# A nanobody against a Corynebacterium phosphatase domain

A site that mixes charges, exposed backbone and small nonpolar patches poses a chemical problem: every polar group that a binder covers loses water and needs a new partner, while every nonpolar patch needs a side chain of matching shape. Such a site lies among the loops and helices of our target, a phosphotyrosine protein phosphatase I domain-containing protein from Corynebacterium.

Target sequence: MNPDKPAVYFLCNSNCGKSQMAEALLRRRIGDAAEIRSAGVDPGERVNAEAAASVARAGADMSGAVPEPVDPAFAERARVVVVGSAVVEPILAESAVERWEIDEPSLRGIEGARRMDLIRDQIDARVAALAERLRR

Starting nanobody (VHH): EVQLVESGGGLVQPGGSLRLSCAASGGTIRNGIMGWFRQAPGKEREFVAAIDTVLGKTAYADSVKGRFTISADNSKNTAYLQMNSLKPEDTAVYYCAKERGYNYADWGQGTLVTVSS

Folding the sequences together gives this model.
């Protein structure tokens, strides 16, 4: 284990979309410069295919990912980022996480690939800023 | 997974009101989107309303805007649909559902609303 290598843990509800997108997009930008994982507080069975297609259009890959529950040991040593509105308590204290609020386009009537691209773009903007902070 | 049970349906005259409830058990409604759908005899199930239970943001089908209000009470683990100014065209079985993985995955068994003289 390299204790100087940063660890980043993206969380959402199901780990089928938003946190998987964040993981794939950060990995695309910084590779193995950080230990990057994602999980769900209520994991689904498989990644969302439209989400996977969306990150693929941006040059990232999440197609082989499998939703996983939160690993408390990793969460304790990582920078934990909640992507969206997932409630992390009581697994983690809300004060212990960074939260990225992500607009949900379906509540504005936007569906399908455009819905996922708008979600991805919001996440990628936050990922780019995080990548810059990790370089410092 | 969450189990959802709708209630509050019944017979009501045009112009009347009903409040539907969707009680959840086996899981929380707080971490996602809750929706209401309806299905009239011989028709496909259609979207009625949705709420993000954390942020309180809502969406409505055009046919019900201004007449129906979706809400959630996270402390009671229950979503609601207030239906005002009811029309015969609102007659349907109403279903609540919870989104998981970007799909509505958990569904109730439905409650019948009949709007008739």
């Amino acid at each position: 284990m390299n204790p100087d290598k940063p660890a980043v843990y993206f969380l959402c509800n199901s780990n089928c979309g938003k946190s998987q997108m964040a993981e794939a997009l950060l990995r695309r930008r910084i590779g193995d410069a950080a230990e990057i994982r994602s999980a769900g507080v209520d994991p689904g069975e498989r990644v969302n295919a439209e989400a996977a297609a969306s990150v693929a259009r941006a040059g990232a890959d999440m197609s082989g990912a499998v939703p996983e529950p939160v690993d408390p040991a990793f969460a304790e040593r990582a920078r934990v980022v909640v992507v969206g509105s997932a409630v992390v308590e009581p697994i983690l204290a809300e004060s212990a996480v960074e939260r990225w609020e992500i607009d949900e386009p379906s509540l504005r009537g936007i569906e399908g690939a455009r819905r996922m691209d708008l979600i991805r773009d919001q996440i990628d903007a936050r990922v780019a800023a995080l990548a810059e902070r990790l370089r410092r | 997974e969450v189990q959802l049970v709708e209630s509050g349906g019944g017979l009501v005259q045009p112009g009347g009101s009903l409040r539907l409830s969707c009680a959840a058990s086996g899981g929380t409604i707080r971490n996602g989107i809750m929706g209401w759908f309806r299905q009239a005899p011989g028709k496909e199930r259609e979207f009625v309303a949705a709420i993000d239970t954390v942020l309180g943001k809502t969406a409505y089908a055009d046919s019900v805007k201004g007449r129906f209000t979706i809400s959630a009470d996270n402390s009671k683990n229950t979503a609601y649909l207030q239906m005002n100014s009811l029309k015969p065209e609102d007659t349907a079985v109403y279903y609540c559902a919870k989104e998981r993985g970007y799909n509505y995955a958990d569904w109730g068994q439905g409650t019948l609303v009949t709007v008739s003289s």

Numbering runs sequentially along each chain, without an antibody scheme. All structures and binding effects described here are computed predictions, not measurements.

The nanobody begins with its three binding loops engaged. CDR1 meets the target's N13, V87 and E104, CDR2 meets S85, D103 and L107, and CDR3 reaches G17, K18, N48, R115 and M116. Each mutant is made from the best design so far and compared with it.

## Contacts across the three loops

The first mutant, L55->I in CDR2, scores far below the starting design. L55 has no steady target contact, yet with isoleucine the model cannot place the nanobody reliably. Branching nearer the backbone may disturb the loop, but the contacts offer no explanation.

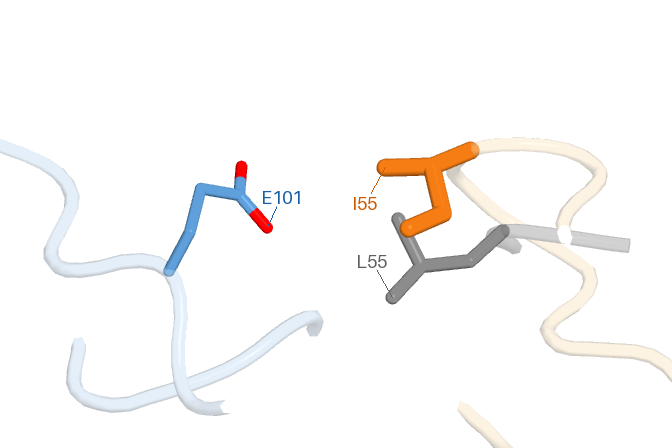
L55->I near target E101, with the old side chain gray, the new one orange and target residues blue, as in all close-ups. Dashes in these pictures mark polar contacts in a single prediction; a bond that most other predictions lack is treated as absent in the text.

With N31->T in CDR1 and Y102->I in CDR3, predicted binding is greatly reduced. Binder N31 lies against target N13 and makes a backbone hydrogen bond to it. Y102 rests against the target's G17, K18, N48, R115 and M116 and hydrogen-bonds to the K18 backbone. Isoleucine lacks both its ring and its hydroxyl, a plausible cause, although threonine may also contribute. No dependable complex emerges.

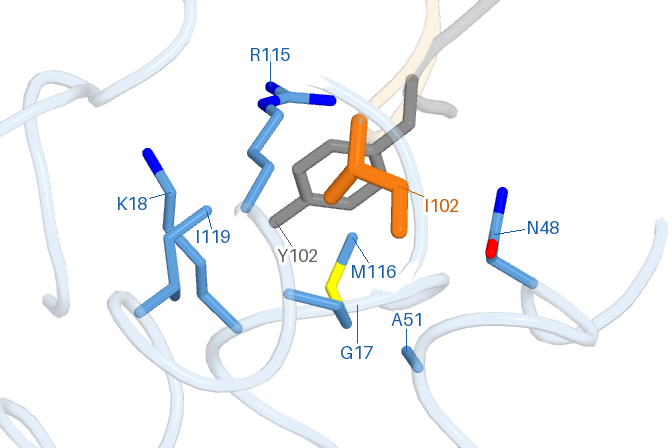
Y102->I among target G17, K18, N48, R115 and M116.

Combining D52->L in CDR2 with R100->Y in CDR3 makes the nanobody much less likely to bind, by the model. D52 only grazes target S85 and L107, and R100 grazes D42. Both mutations remove a charge, but the mutant's placement is uncertain and their effects cannot be separated.

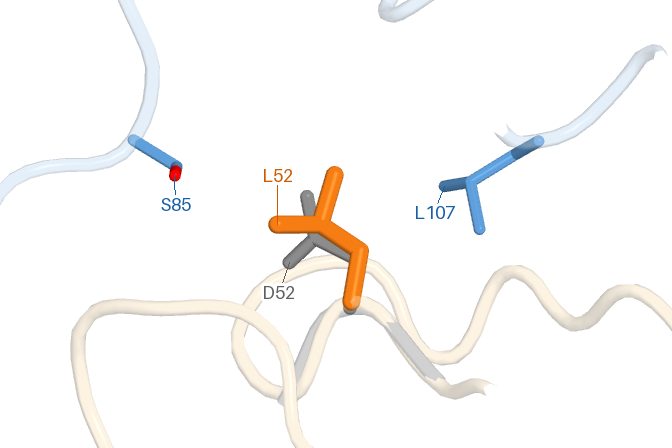
D52->L beside target S85 and L107, with the mutant laid onto the earlier design's pose.

For V54->L in CDR2 together with Y102->I, predicted affinity is far lower. Binder V54 sits against target S85, where leucine adds bulk, and the tyrosine is again missing. The model finds no reliable arrangement, so either change could be responsible.

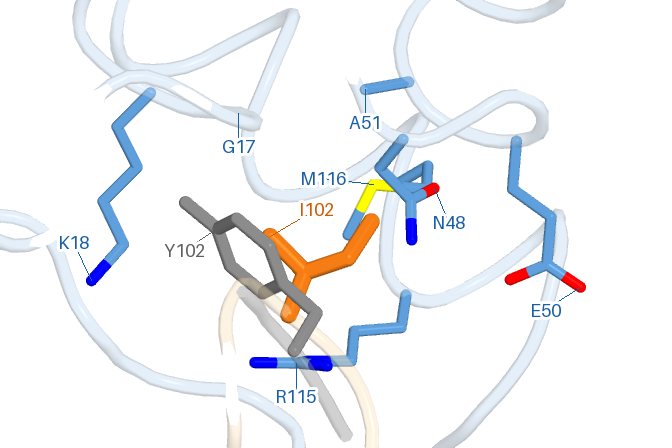
Y102->I with target G17, K18, N48, R115 and M116 around it.

The mutant with R30->L in CDR1 and V54->S in CDR2 is predicted to bind more tightly. Leucine keeps arginine's contact with target V87, offering a nonpolar partner to a nonpolar side chain. Serine stays against target S85 and adds a hydrogen bond to its backbone, which valine's side chain cannot make. Binder I33 also gains contact with target L107. Neither mutation can be credited alone, and both carry forward into the best design so far.

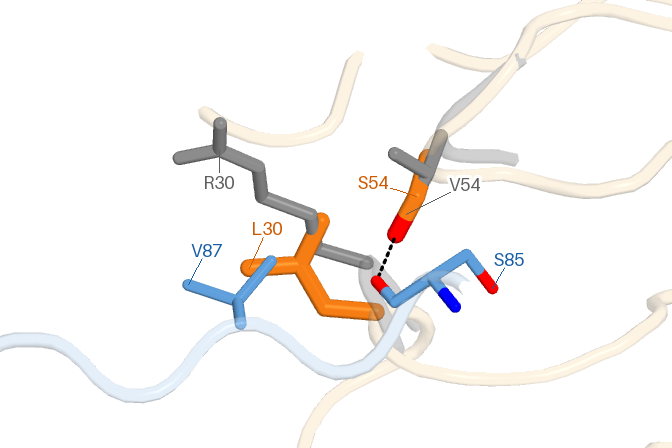
V54->S and R30->L beside target S85 and V87.

## CDR3 and the surface around target N48 and R115

A105->Y in CDR3 greatly reduces predicted binding. The alanine has no steady target contact, and the mutant has no trustworthy placement. A large ring might crowd the loop, though lost contacts do not account for the result.

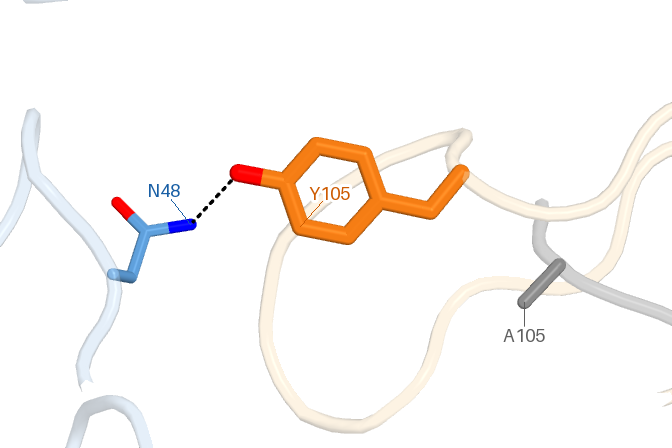
A105->Y near target N48.

Pairing K57->I in CDR2 with Y102->D scores far below the best design so far. Binder K57 only brushes target D103 and L107 at this stage, whereas Y102 has its broad contact and now a backbone hydrogen bond to target R115. Aspartate might seem suited to the nearby lysine and arginine, but it is too short to cover the same surface. That may be why no convincing complex forms, although K57->I could share the blame.

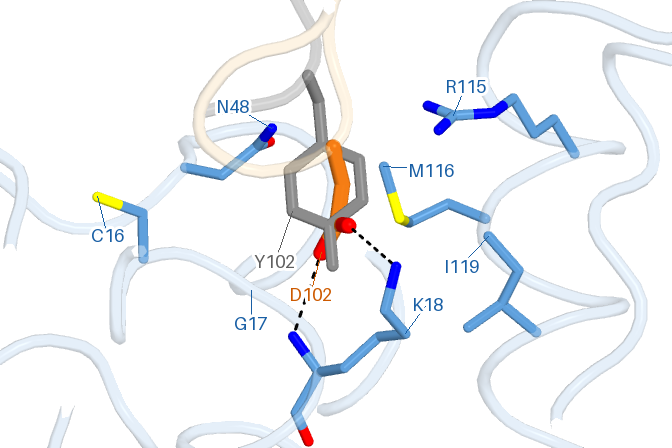
Y102->D among target C16, G17, K18, N48, R115 and M116.

G101->N in CDR3 improves predicted binding. Glycine offers only a backbone hydrogen bond to target N48. Asparagine keeps it, adds hydrogen bonds to N48 and the backbone of target R46, and nestles against C16 and N48. An amide can both donate and accept, which probably suits this polar loop. The mutation is kept, even though binder E99 now lies near the like charge of target E111.

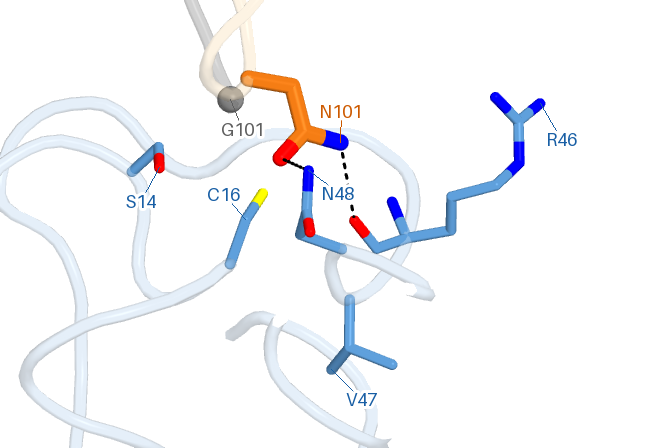
G101->N beside target C16, R46, V47 and N48.

After E99->D in CDR3, the nanobody is predicted to bind more weakly. The shorter acid keeps the salt bridge to target R115 and escapes E111. However, three binder contacts disappear elsewhere: L30 with target V87, S54's hydrogen bond to the S85 backbone, and K57's salt bridge to D103. Reaching R115 with a shorter side chain may pull the whole nanobody out of position.

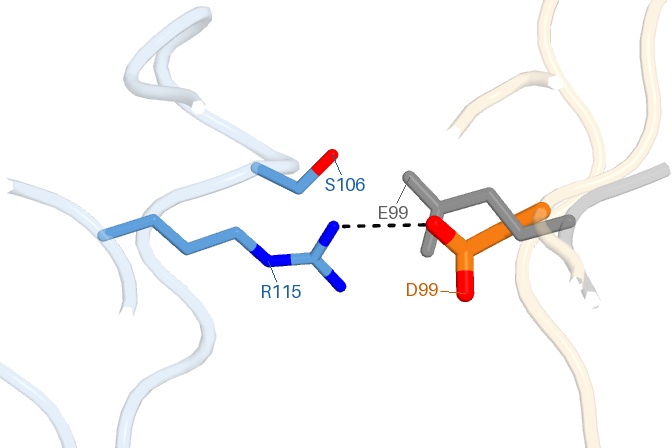
E99->D beside target S106 and R115.

Predicted affinity is far lower with E99->S and N101->S together. Serine cannot form E99's salt bridge to target R115, and it is probably too short to reproduce N101's bonds to R46 and N48. The model settles on no clear pose, and the cost of each loss is unknown.

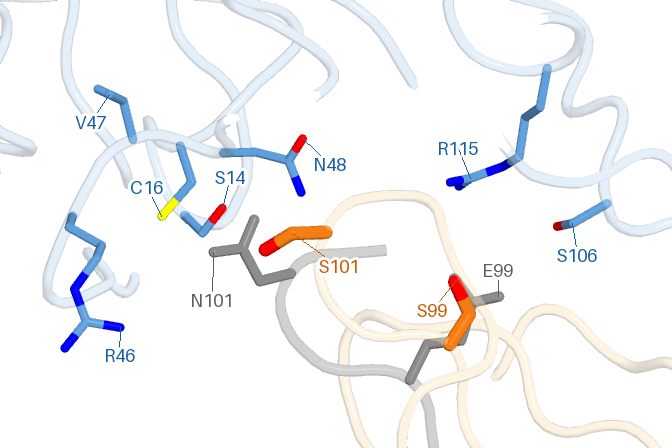
N101->S and E99->S with target C16, R46, N48 and R115.

## CDR2 facing target L107 and S85

A50->L in CDR2 makes binding much less likely, by the model. Alanine scarcely reaches target L107, while leucine presses against it. Binder K57 also comes to rest on L107 and loses its salt bridge to target D103. The extra bulk seems to rearrange this edge, so more nonpolar contact need not mean a better fit.

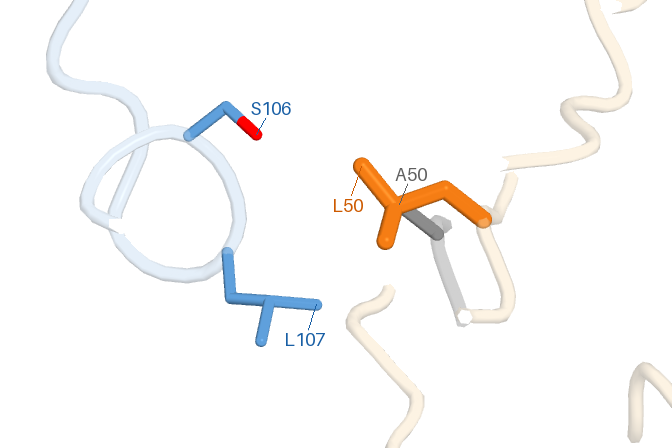
A50->L beside target S106 and L107.

With L55->M, predicted binding is essentially unchanged. Leucine by now lightly touches target S85, and methionine makes fuller contact without evident benefit. Its flexible, unbranched chain may be easier to accommodate than isoleucine. Leucine stays.

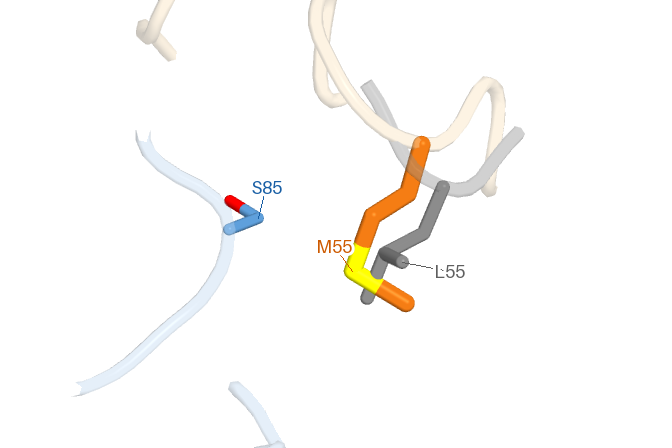
L55->M beside target S85.

The CDR2 pair A50->G and K57->I scores below the best design so far. Glycine, like alanine, only skims target L107. Isoleucine trades lysine's salt bridge to target D103 for contact with L107. That exchange may be unfavorable, but glycine could also loosen the backbone.

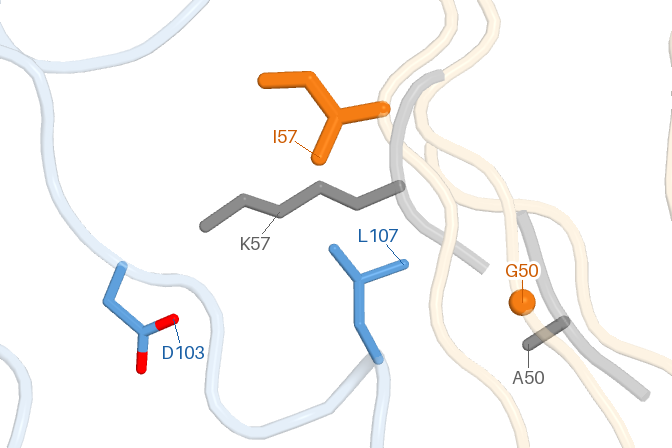
K57->I and A50->G beside target D103 and L107.

## CDR1 and CDR3 at target D42 and K18

G32->Y in CDR1 greatly improves predicted binding. Glycine has no steady target contact, whereas tyrosine reaches target D42 and hydrogen-bonds to it. A hydroxyl on a long, rigid side chain is a natural donor for a carboxylate. Binder S54 also gains another hydrogen bond to target S85, and E99 is no longer close to target E111, so the benefit may partly reflect better seating. This mutant becomes the best design so far.

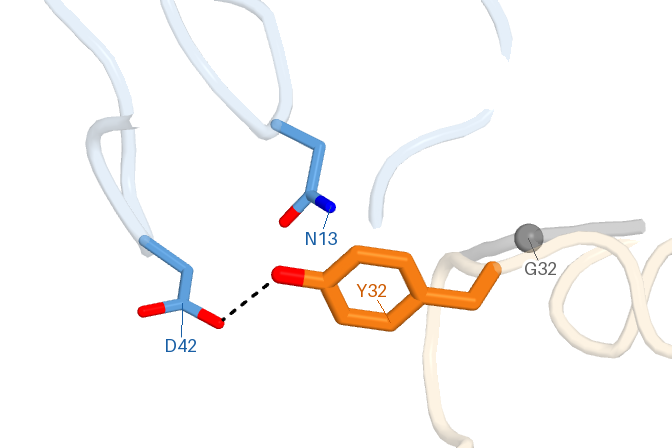
G32->Y beside target N13 and D42.

Y102->M gives a far lower predicted affinity. Tyrosine lies against target G17, N48, R115 and M116, with hydrogen bonds to the K18 backbone and, through its own backbone, to R115. Methionine supplies nonpolar bulk without a flat ring or hydroxyl, and the complex can no longer be modelled reliably. This single mutation isolates the importance of Y102, consistent with the earlier isoleucine and aspartate mutants.

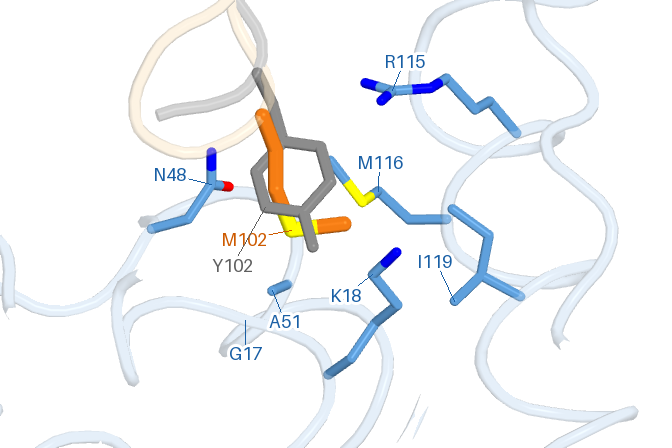
Y102->M among target G17, K18, N48, R115 and M116.

## The assembled interface

The best design overall carries R30->L, G32->Y, V54->S and G101->N. It scores far above the start, and its interface is predicted with confidence.

Final sequence: EVQLVESGGGLVQPGGSLRLSCAASGGTILNYIMGWFRQAPGKEREFVAAIDTSLGKTAYADSVKGRFTISADNSKNTAYLQMNSLKPEDTAVYYCAKERNYNYADWGQGTLVTVSS

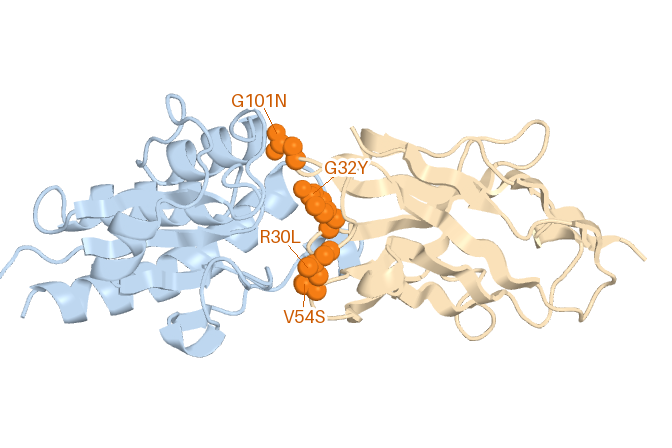
The final complex, with the target pale blue, the binder pale orange and side chains that differ from the start as orange spheres.

The predictions favor a CDR3 anchored by tyrosine at 102, covering the surface from target G17 to M116 and bonding to the K18 backbone. Beside it, they favor an amide at 101 for target R46 and N48, and glutamate's full reach at 99 for R115. In CDR1, tyrosine at 32 supplies a donor for target D42, while N31 holds N13. Leucine at 30 against target V87 and a small hydroxyl at 54 against S85 are favored as a pair.

The predictions argue against replacing Y102, shortening E99, adding bulk at 50 or 105, or placing isoleucine at 55. Extra nonpolar contact with target L107 brings no predicted gain in either mutant that also gives up the D103 salt bridge. As modelled, this target favors polar side chains of the right length, supported by close but uncrowded packing.